# Reshaping an antibody interface with a McjB domain

The target was the microcin J25-processing protein McjB C-terminal domain-containing protein.

Target sequence: MSFPIVLPPAVHLRPRQFVLARSAGTLATRISASTPRLESALRRCLRGARRPSTVAEAEHAVLAVCTAHLRLGGTRACLPRSVAALLYCRAHGHAPALVLGIKPGTAQVHAWLEAEGRPAGEPSDPTRAYTPIVRYSPQENPKS

Starting antibody Fv, with heavy (HC) and light (LC) chains each numbered sequentially: VH: EVQLLESGGDLIQPGGSLRLSCAASGVTLGDYDVSWVRQAPGKGLEWVSIINTTGLTLYADSVKGRFTISRDNSKNTLYLQMHSLRAEDTAVYYCARDDYVTGDQVWGKGTTVTVSS VL: DIVMTQSPSFLSASVGDRVTITCRASQGTFYDYAWYQQKPGKAPKLLIQAVTKRQSGVPSRFSGSGSGTEFTLTISSLQPEDFATYYCQQEGLESDTFGQGTKVEIK

In silico complex, binder last:
């Protein structure tokens, strides 16, 4: 499949992956605009996952949602991007953790995903600049 | 090493029913999209059905209403329940799993279904 | 209802020849394309996904190209182990459809 695009996609998406990533991005944008809605949605998504995501799964999810929604790749989109990628992972039956952190001595906040005990889908380790303050984690018990 | 092993193929009369199994080892089958693909003797490949990681299913038009794909995660096994079998359903049936992240595929060796009077 | 038509249905070529197999889809928006190799008595093997993306372990002599409704598999220098039947596949939202196949014989 080829898409009419202004920029090359960061990752190739198969048809079903594109539709899913696009839908996840749209929903994430709506959810991220409301704190009570965001927290409720995150807890439902994490509770429903059969297992935690791997790093590869979380990284693919970030690339997928940024490919299907170009604005999610922007520096100001960290929260809706992380929520979209979490929703994309959840639609595949797994979930990463979502972390909010604050840069010490500032009011600057960053959101990112973690899998297998480390940040995933970030250009560099966000914990070098941000101290985690909120963590939404999936259950560690895999389903057989 | 990831392996898929199909079973349950048999000789059956038209109108009969049969259930195929695909047992997986070396992988948790529920983490992948898993498909049935068939090949009639001397003919090409024909996609039959797919079940995704959340249990959503799709079918080829030729089998809709007659075949049901399912997965039992506790047994790590994919099934194809076939009803109202016809002569044109005669084929080798393969299962295949697709890693949606990497694009890697694993195929079984197939099981043969023969529908004849 | 997608129809995938491969051409040629059959070809014979010598070791070292360049071989091109063409697949045409009856409808061509919002689909993805793959190429498979199948040797007698064996399960199919995925060679190319996403029109051009060679799978791990597939020799570089295999390449894919195309757009719209027409897609090609090229084998740049045919080797004896490339004797097989080749299938294109169109992946859509609700179906996966194979072409009828191209049998490649090596002289």
């Amino acid at each position: 499949m080829s898409f009419p695009i202004v920029l090359p996609p960061a990752v190739h998406l198969r048809p079903r992956q594109f539709v899913l990533a696009r839908s996840a991005g749209t929903l994430a944008t709506r959810i991220s605009a409301s704190t009570p809605r965001l927290e409720s949605a995150l807890r439902r998504c994490l509770r429903g996952a059969r297992r935690p995501s791997t790093v590869a799964e979380a990284e693919h999810a970030v690339l997928a949602v940024c490919t299907a929604h170009l604005r999610l790749g922007g520096t100001r989109a960290c929260l809706p991007r992380s929520v979209a990628a979490l929703l994309y992972c959840r639609a595949h039956g797994h979930a990463p953790a979502l972390v909010l952190g604050i840069k010490p001595g500032t009011a600057q906040v960053h959101a990112w995903l973690e899998a297998e005990g480390r940040p995933a889908g970030e250009p560099s380790d966000p914990t070098r600049a941000y101290t985690p303050i909120v963590r939404y984690s999936p259950q560690e018990n895999p389903k057989s | 090493e990831v392996q898929l092993l199909e079973s349950g193929g048999d000789l059956i009369q038209p109108g009969g029913s049969l259930r195929l199994s695909c047992a997986a080892s070396g992988v948790t089958l529920g983490d992948y999209d898993v498909s049935w693909v068939r090949q009639a003797p001397g003919k090409g490949l024909e996609w039959v059905s797919i079940i995704n990681t959340t249990g959503l299913t799709l079918y080829a038009d030729s089998v809709k209403g007659r075949f049901t794909i399912s997965r039992d995660n506790s047994k790590n096994t994919l099934y194809l329940q076939m009803h109202s079998l016809r002569a044109e359903d005669t084929a080798v049936y393969y299962c295949a799993r697709d890693d949606y992240v990497t694009g890697d595929q694993v195929w079984g060796k197939g099981t043969t279904v023969t529908v004849s009077s | 209802d997608i129809v995938m038509t491969q051409s040629p249905s059959f070809l014979s070529a010598s070791v070292g020849d360049r071989v091109t197999i063409t697949c045409r889809a009856s409808q061509g928006t919002f689909y993805d394309y793959a190429w498979y190799q199948q040797k007698p008595g064996k399960a199919p093997k995925l060679l190319i996904q996403a029109v051009t993306k060679r799978q791990s372990g597939v020799p570089s002599r295999f390449s894919g190209s195309g757009s719209g409704t027409e897609f090609t598999l090229t084998i740049s220098s045919l080797q004896p182990e490339d004797f097989a039947t080749y299938y294109c596949q169109q992946e859509g939202l609700e179906s996966d459809t194979f072409g009828q196949g191209t049998k490649v014989e090596i002289k």

Every structure here was predicted, and every outcome came from comparing modelled interfaces rather than from measurement.

## Around the target's arginines

Step 1 was HC D98Q, at an aspartate in CDR-H3 that formed a salt bridge with target Arg14. The calculation strongly disfavored it, and no reliable pose emerged. Glutamine can hydrogen bond but carries no charge, so losing the ion pair was the likely cause.

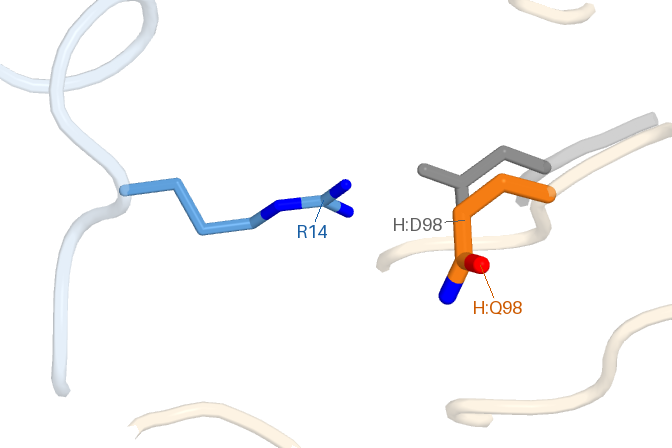
HC D98Q overlaid on the template's pose, with the old side chain in gray, the new one in orange and target Arg14 in blue. These views use one predicted model apiece and draw its polar contacts as dashes; the text goes by what most predictions agree on, which may be fewer bonds.

Step 2 combined HC D31W + LC G92W. HC Asp31 had lain against target Arg51 in a salt bridge, and the backbone of LC Gly92 had hydrogen bonded to target Arg16. The variant ranked far lower and could not be placed with confidence. The lost charge or the bulk of either tryptophan might have been responsible.

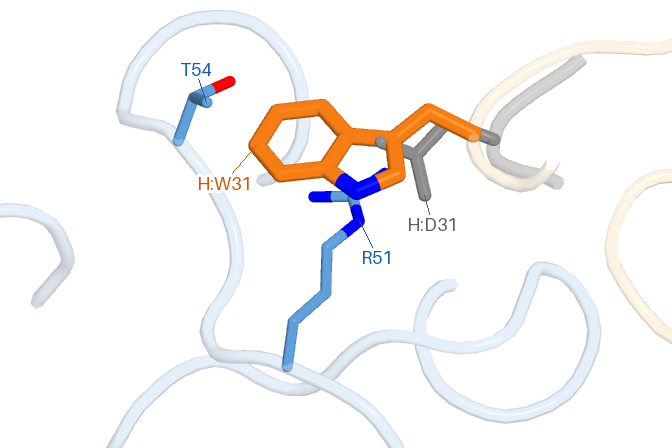
HC D31W with target Arg51 and Thr54.

In step 3, HC D31E + T54Y lengthened the acid paired with target Arg51 and replaced a threonine resting against target Ala91 and His92. The predicted effect was strongly negative, leaving the pose uncertain. Since charge was preserved, the trouble probably lay in the reach of glutamate or the size of tyrosine.

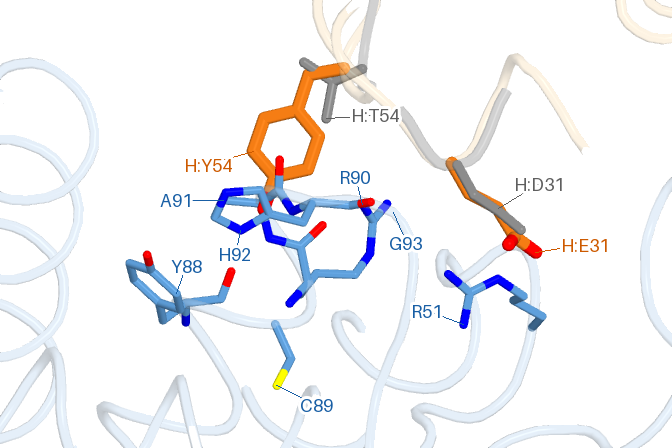
HC D31E + T54Y overlaid on the template's pose, near target Arg51 and Tyr88 through Gly93.

Step 4 made HC G30R + LC A50Y + LC S95F. The glycine had a backbone hydrogen bond to target Arg50, the alanine touched target His12, and the serine grazed target Arg16. The modelled interface deteriorated sharply, with no dependable geometry to inspect. Repulsion between arginines and crowding by the new rings were both plausible.

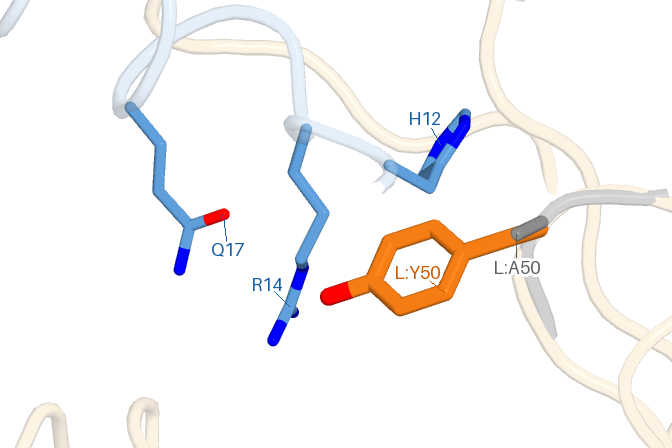
LC A50Y overlaid on the template's pose, with target His12, Arg14 and Gln17.

## CDR-L3 and target Arg16

Step 5, LC G92S, returned to the glycine whose backbone bonded to target Arg16. It ranked higher and replaced the starting design as the template for further substitutions.

Serine kept that backbone bond. Elsewhere, HC Thr53 gained a hydrogen bond to target His92 and LC Glu91 settled against target Arg16, while LC Phe30 lost target Val19 and LC Leu93 lost its backbone bond to target Arg16. With no new contact from serine itself, the gain may have reflected a subtle shift in how the loops sat.

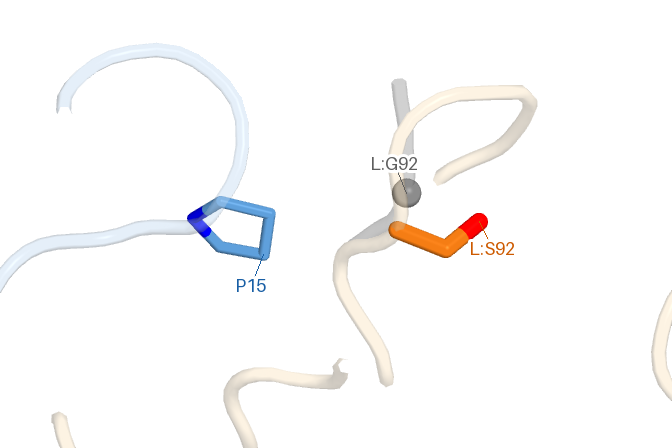
LC G92S with target Pro15.

Step 6 paired HC L56I + LC E91Y. The leucine only brushed target Arg16, whereas the glutamate lay along target Arg14, Pro15 and Arg16 and formed salt bridges with both arginines. The pair was heavily disfavored and gave no trustworthy pose. Losing such a well-connected acid seemed the likelier cause, though neither substitution was tested alone.

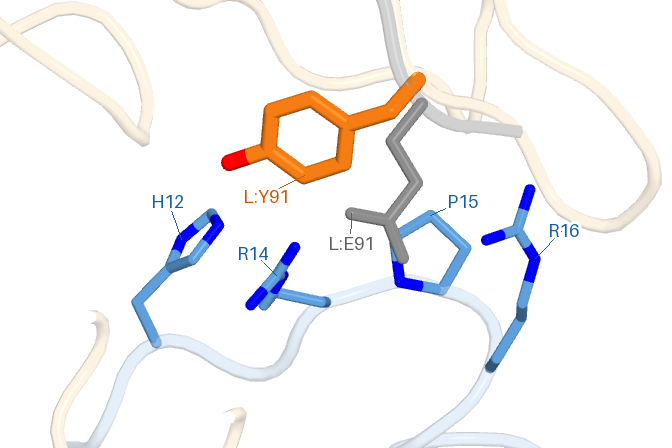
LC E91Y overlaid on the template's pose, with target His12, Arg14, Pro15 and Arg16.

LC D96Y, in step 7, replaced another salt-bridge partner of target Arg16. This design ranked far below the template, and its placement was unresolved. The position probably needed a compact acid, whose charge and shape tyrosine could not supply.

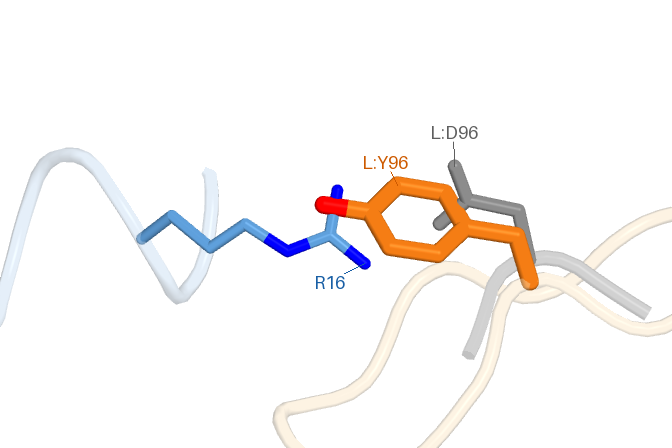
LC D96Y overlaid on the template's pose, with target Arg16.

## The loops facing target Arg50, His12 and Pro15

Step 8 introduced HC G30R + HC T54F + LC F30V. In the template, the glycine skimmed target Arg50 and His92, the threonine touched target Ala91, and the phenylalanine covered target Pro15 and Phe18. The predicted effect was negative.

HC Arg30 pressed against target Arg50, bringing like charges together, and LC Val30 held no stable contact. HC Phe54 reached target Leu20, while HC Leu56, HC Tyr100 and LC Tyr31 gained packing with target Arg16, Gln17 and Pro15, respectively. Repulsion and the lost LC ring may have outweighed those additions.

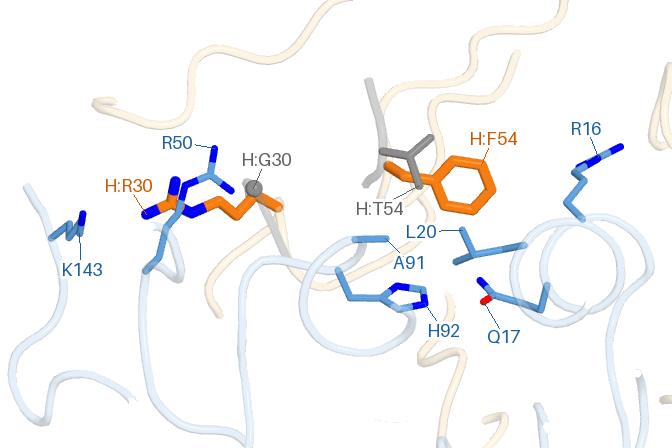
HC G30R + T54F among target residues including Leu20, Arg50, Ala91 and His92.

Step 9 tried HC L58R + LC Y31N + LC D32E. The leucine had leaned on target Arg16, the tyrosine had grazed target Pro15, and the aspartate had touched target Pro15 and His12, hydrogen bonding to the latter. The modelled interface deteriorated severely, and no clear pose remained. A positive charge beside target Arg16 was one suspect among the three changes.

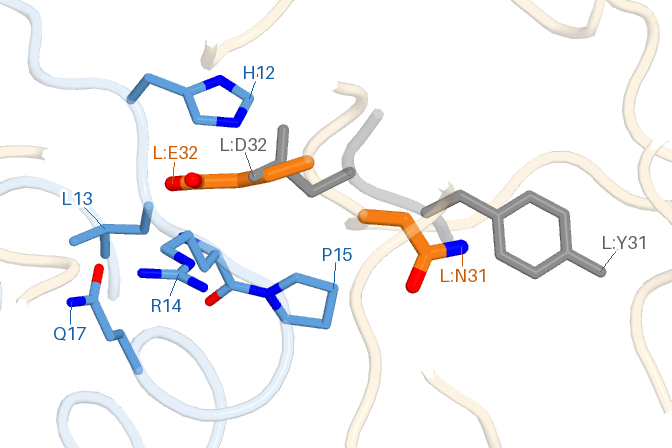
LC Y31N + D32E overlaid on the template's pose, near target His12 through Pro15 and Gln17.

Step 10 was HC D31S + LC A50D + LC L93F. The aspartate now bridged target Arg50 and Arg51, the alanine met target His12, and the leucine nestled against target Pro15, Arg16 and Val19. The calculation strongly disfavored the set and could not settle on a pose. Removing the salt bridges was a plausible cost, but either LC change could have contributed.

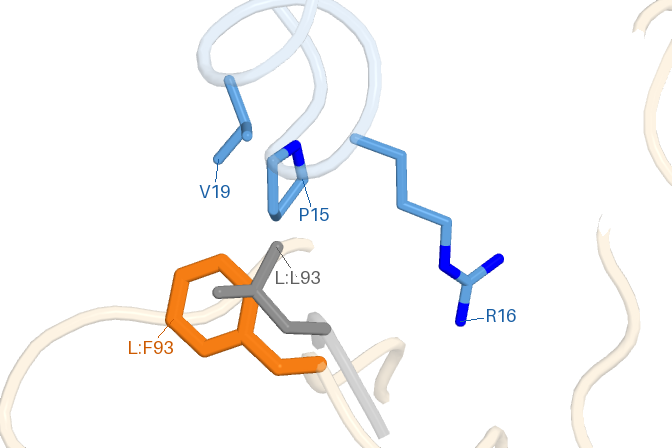
LC L93F overlaid on the template's pose, with target Pro15, Arg16 and Val19.

In step 11, HC T28D + LC D32S changed a threonine with no lasting target contact and the aspartate beside target His12 and Pro15. The modelled interface improved, and both substitutions joined the template.

HC Asp28 formed a salt bridge with target Arg50. LC Ser32 kept target Pro15 but gave up His12, and HC Thr54 slipped away from target Ala91. The new ion pair may have driven the gain, although its effect was not separated from the serine's.

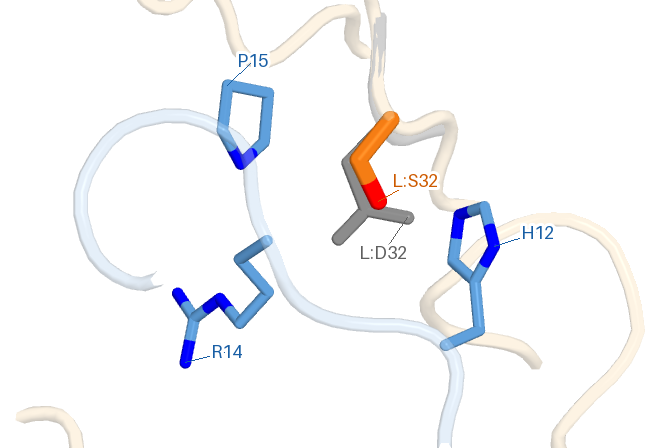
LC D32S with target His12, Arg14 and Pro15.

Step 12 applied HC G30D + LC L93I to the glycine at the fringe of target Arg50 and the leucine against target Pro15, Arg16 and Val19. The ranking was essentially unchanged, so the template stayed.

HC Asp30 made a salt bridge with target Arg50, and HC Thr54 regained target Ala91. LC Ile93 kept target Val19 and made a backbone bond to Arg16, but lost the packing against Pro15 and Arg16. Gains and losses may have cancelled.

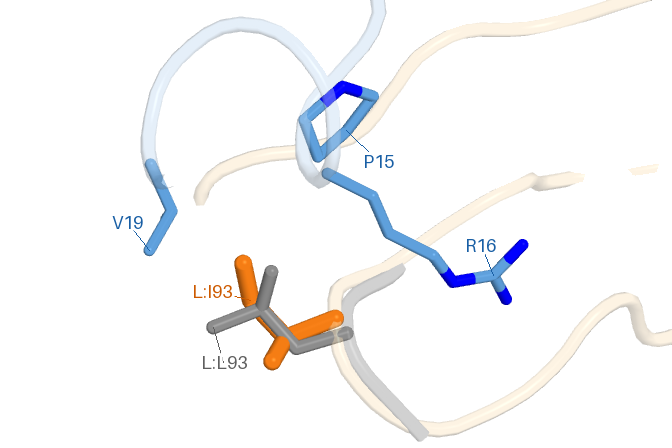
LC L93I with target Pro15, Arg16 and Val19.

Step 13, HC G30N + LC F30Y + LC L93V, revisited those two sites along with the phenylalanine over target Pro15 and Phe18. The predicted effect was about neutral, and nothing was carried forward.

HC Asn30 touched target Arg50. LC Tyr30 kept target Pro15 and exchanged Phe18 for a hydrogen bond to the Leu13 backbone. LC Val93 also retained target Pro15, with a backbone bond to Arg16. New polar contacts possibly offset reduced packing.

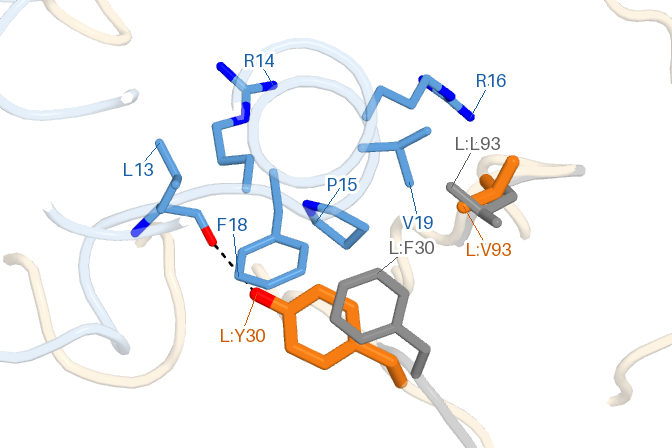
LC F30Y + L93V with target Leu13 through Arg16, Phe18 and Val19.

## CDR-H3, CDR-H2 and neighboring loops

Step 14 made HC I50F + Y100F. The isoleucine had only marginal contact with target Arg16. The tyrosine lay against target His60 and His92, hydrogen bonded to target His94, and bonded through its backbone to target Gln17. The variant ranked much lower, without a credible pose. Phenylalanine lacks the hydroxyl for the His94 bond, though crowding at HC position 50 could also have mattered.

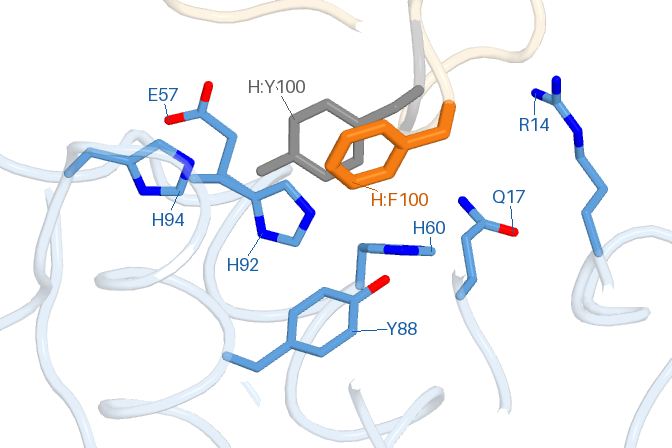
HC Y100F among target residues including Gln17, His60, His92 and His94.

Step 15 combined HC Y100F + LC L93E, changing the same tyrosine and the leucine beside target Pro15, Arg16 and Val19. Its predicted effect was also strongly negative, and the geometry was uncertain. The repeat cast suspicion on the missing hydroxyl without isolating it, since a charge might also fit poorly against proline and valine.

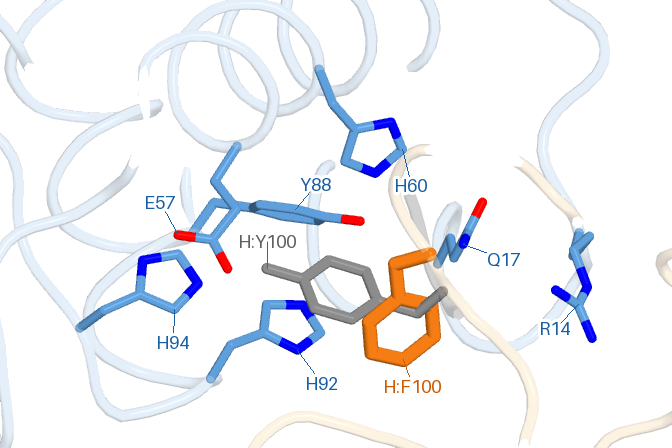
HC Y100F overlaid on the template's pose, near target Gln17, His60, His92 and His94.

Step 16 brought HC G30D + HC N52E + LC V51P. The glycine scarcely reached target Arg50, and neither of the others had a persistent target contact. The calculation favored the combination, which became the template.

HC Asp30 formed salt bridges with target Arg50 and Lys143, HC Glu52 paired with target Arg16, and LC Pro51 rested against target His12. HC Asp33 also gained a bridge to target Arg14, while LC Ser32 lost target Pro15 and LC Leu93 lost target Val19. Better charge matching probably helped, but HC G30D had also appeared in the neutral step 12, and no single substitution could be credited.

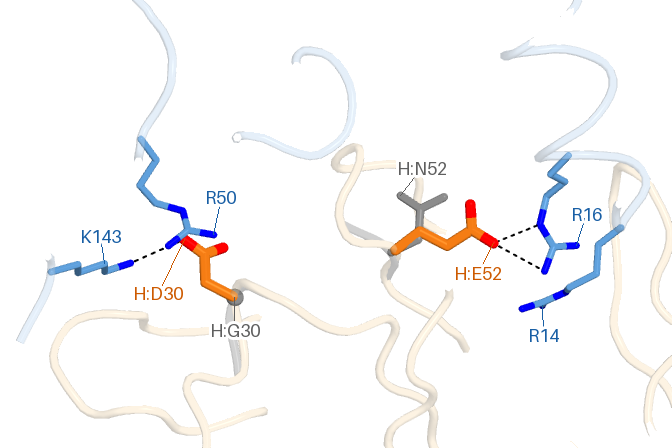
HC G30D + N52E with target Arg14, Arg16, Arg50 and Lys143.

Step 17, HC Y100Q + V101N, replaced the tyrosine among the target histidines and a valine seated against target Ala56, Glu57 and His60. The modelled interface deteriorated greatly, leaving no convincing pose. The two polar amides presumably could not reproduce the packing of a ring and a branched hydrophobic side chain.

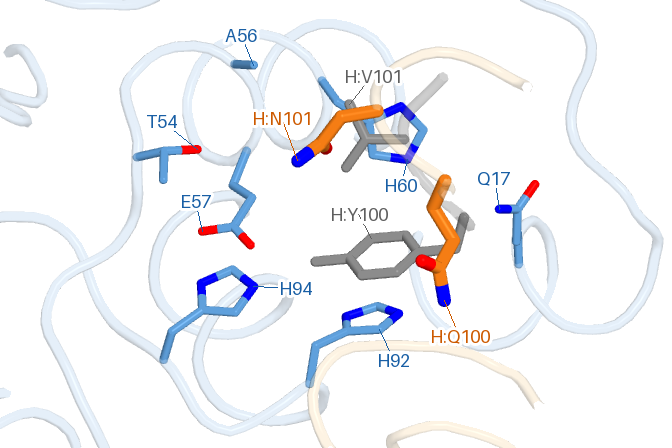
HC Y100Q + V101N overlaid on the template's pose, near target Ala56, Glu57, His60, His92 and His94.

## The whole interface

The best design came from step 16 and ranked far above the start, with a confidently predicted interface. It carried HC T28D + G30D + N52E and LC D32S + V51P + G92S.

Final sequence: VH: EVQLLESGGDLIQPGGSLRLSCAASGVDLDDYDVSWVRQAPGKGLEWVSIIETTGLTLYADSVKGRFTISRDNSKNTLYLQMHSLRAEDTAVYYCARDDYVTGDQVWGKGTTVTVSS VL: DIVMTQSPSFLSASVGDRVTITCRASQGTFYSYAWYQQKPGKAPKLLIQAPTKRQSGVPSRFSGSGSGTEFTLTISSLQPEDFATYYCQQESLESDTFGQGTKVEIK

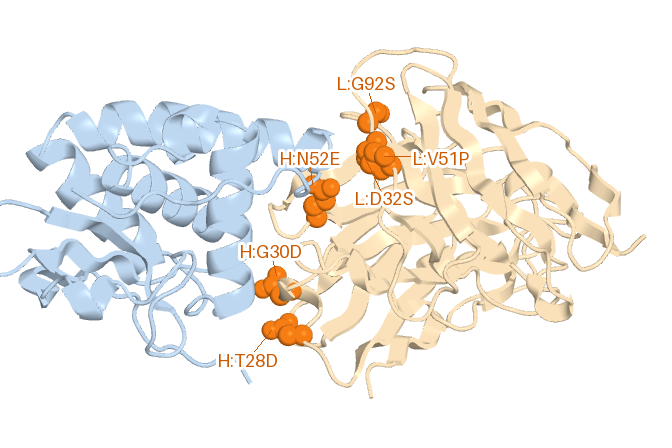
The final complex, with the target in pale blue, the binder in pale orange and side chains that differ from the start as orange spheres.

Above all, the predictions favored acids facing the target's basic residues. HC Asp28, Asp30 and Asp31 gathered around target Arg50, Arg51 and Lys143. HC Asp33 and LC Glu91 paired with target Arg14, and HC Glu52 and LC Asp96 with target Arg16. HC Asp98 mattered in the starting design, although its salt bridge was not among the final contacts.

Alongside the acids, the favored designs kept a tyrosine at HC 100 for the target histidines, a small hydrophobic residue at HC 101, and aromatic and aliphatic side chains at LC 30 and LC 93, respectively, near target Pro15. Those two LC sites tolerated close relatives in combination, and LC 92 preferred serine to glycine.

The clearest thing to avoid was replacing an acid paired with target Arg14 or Arg16 with a neutral residue. The predictions also disfavored combinations that put arginine beside a target arginine, introduced large rings in place of small residues, or altered HC Tyr100.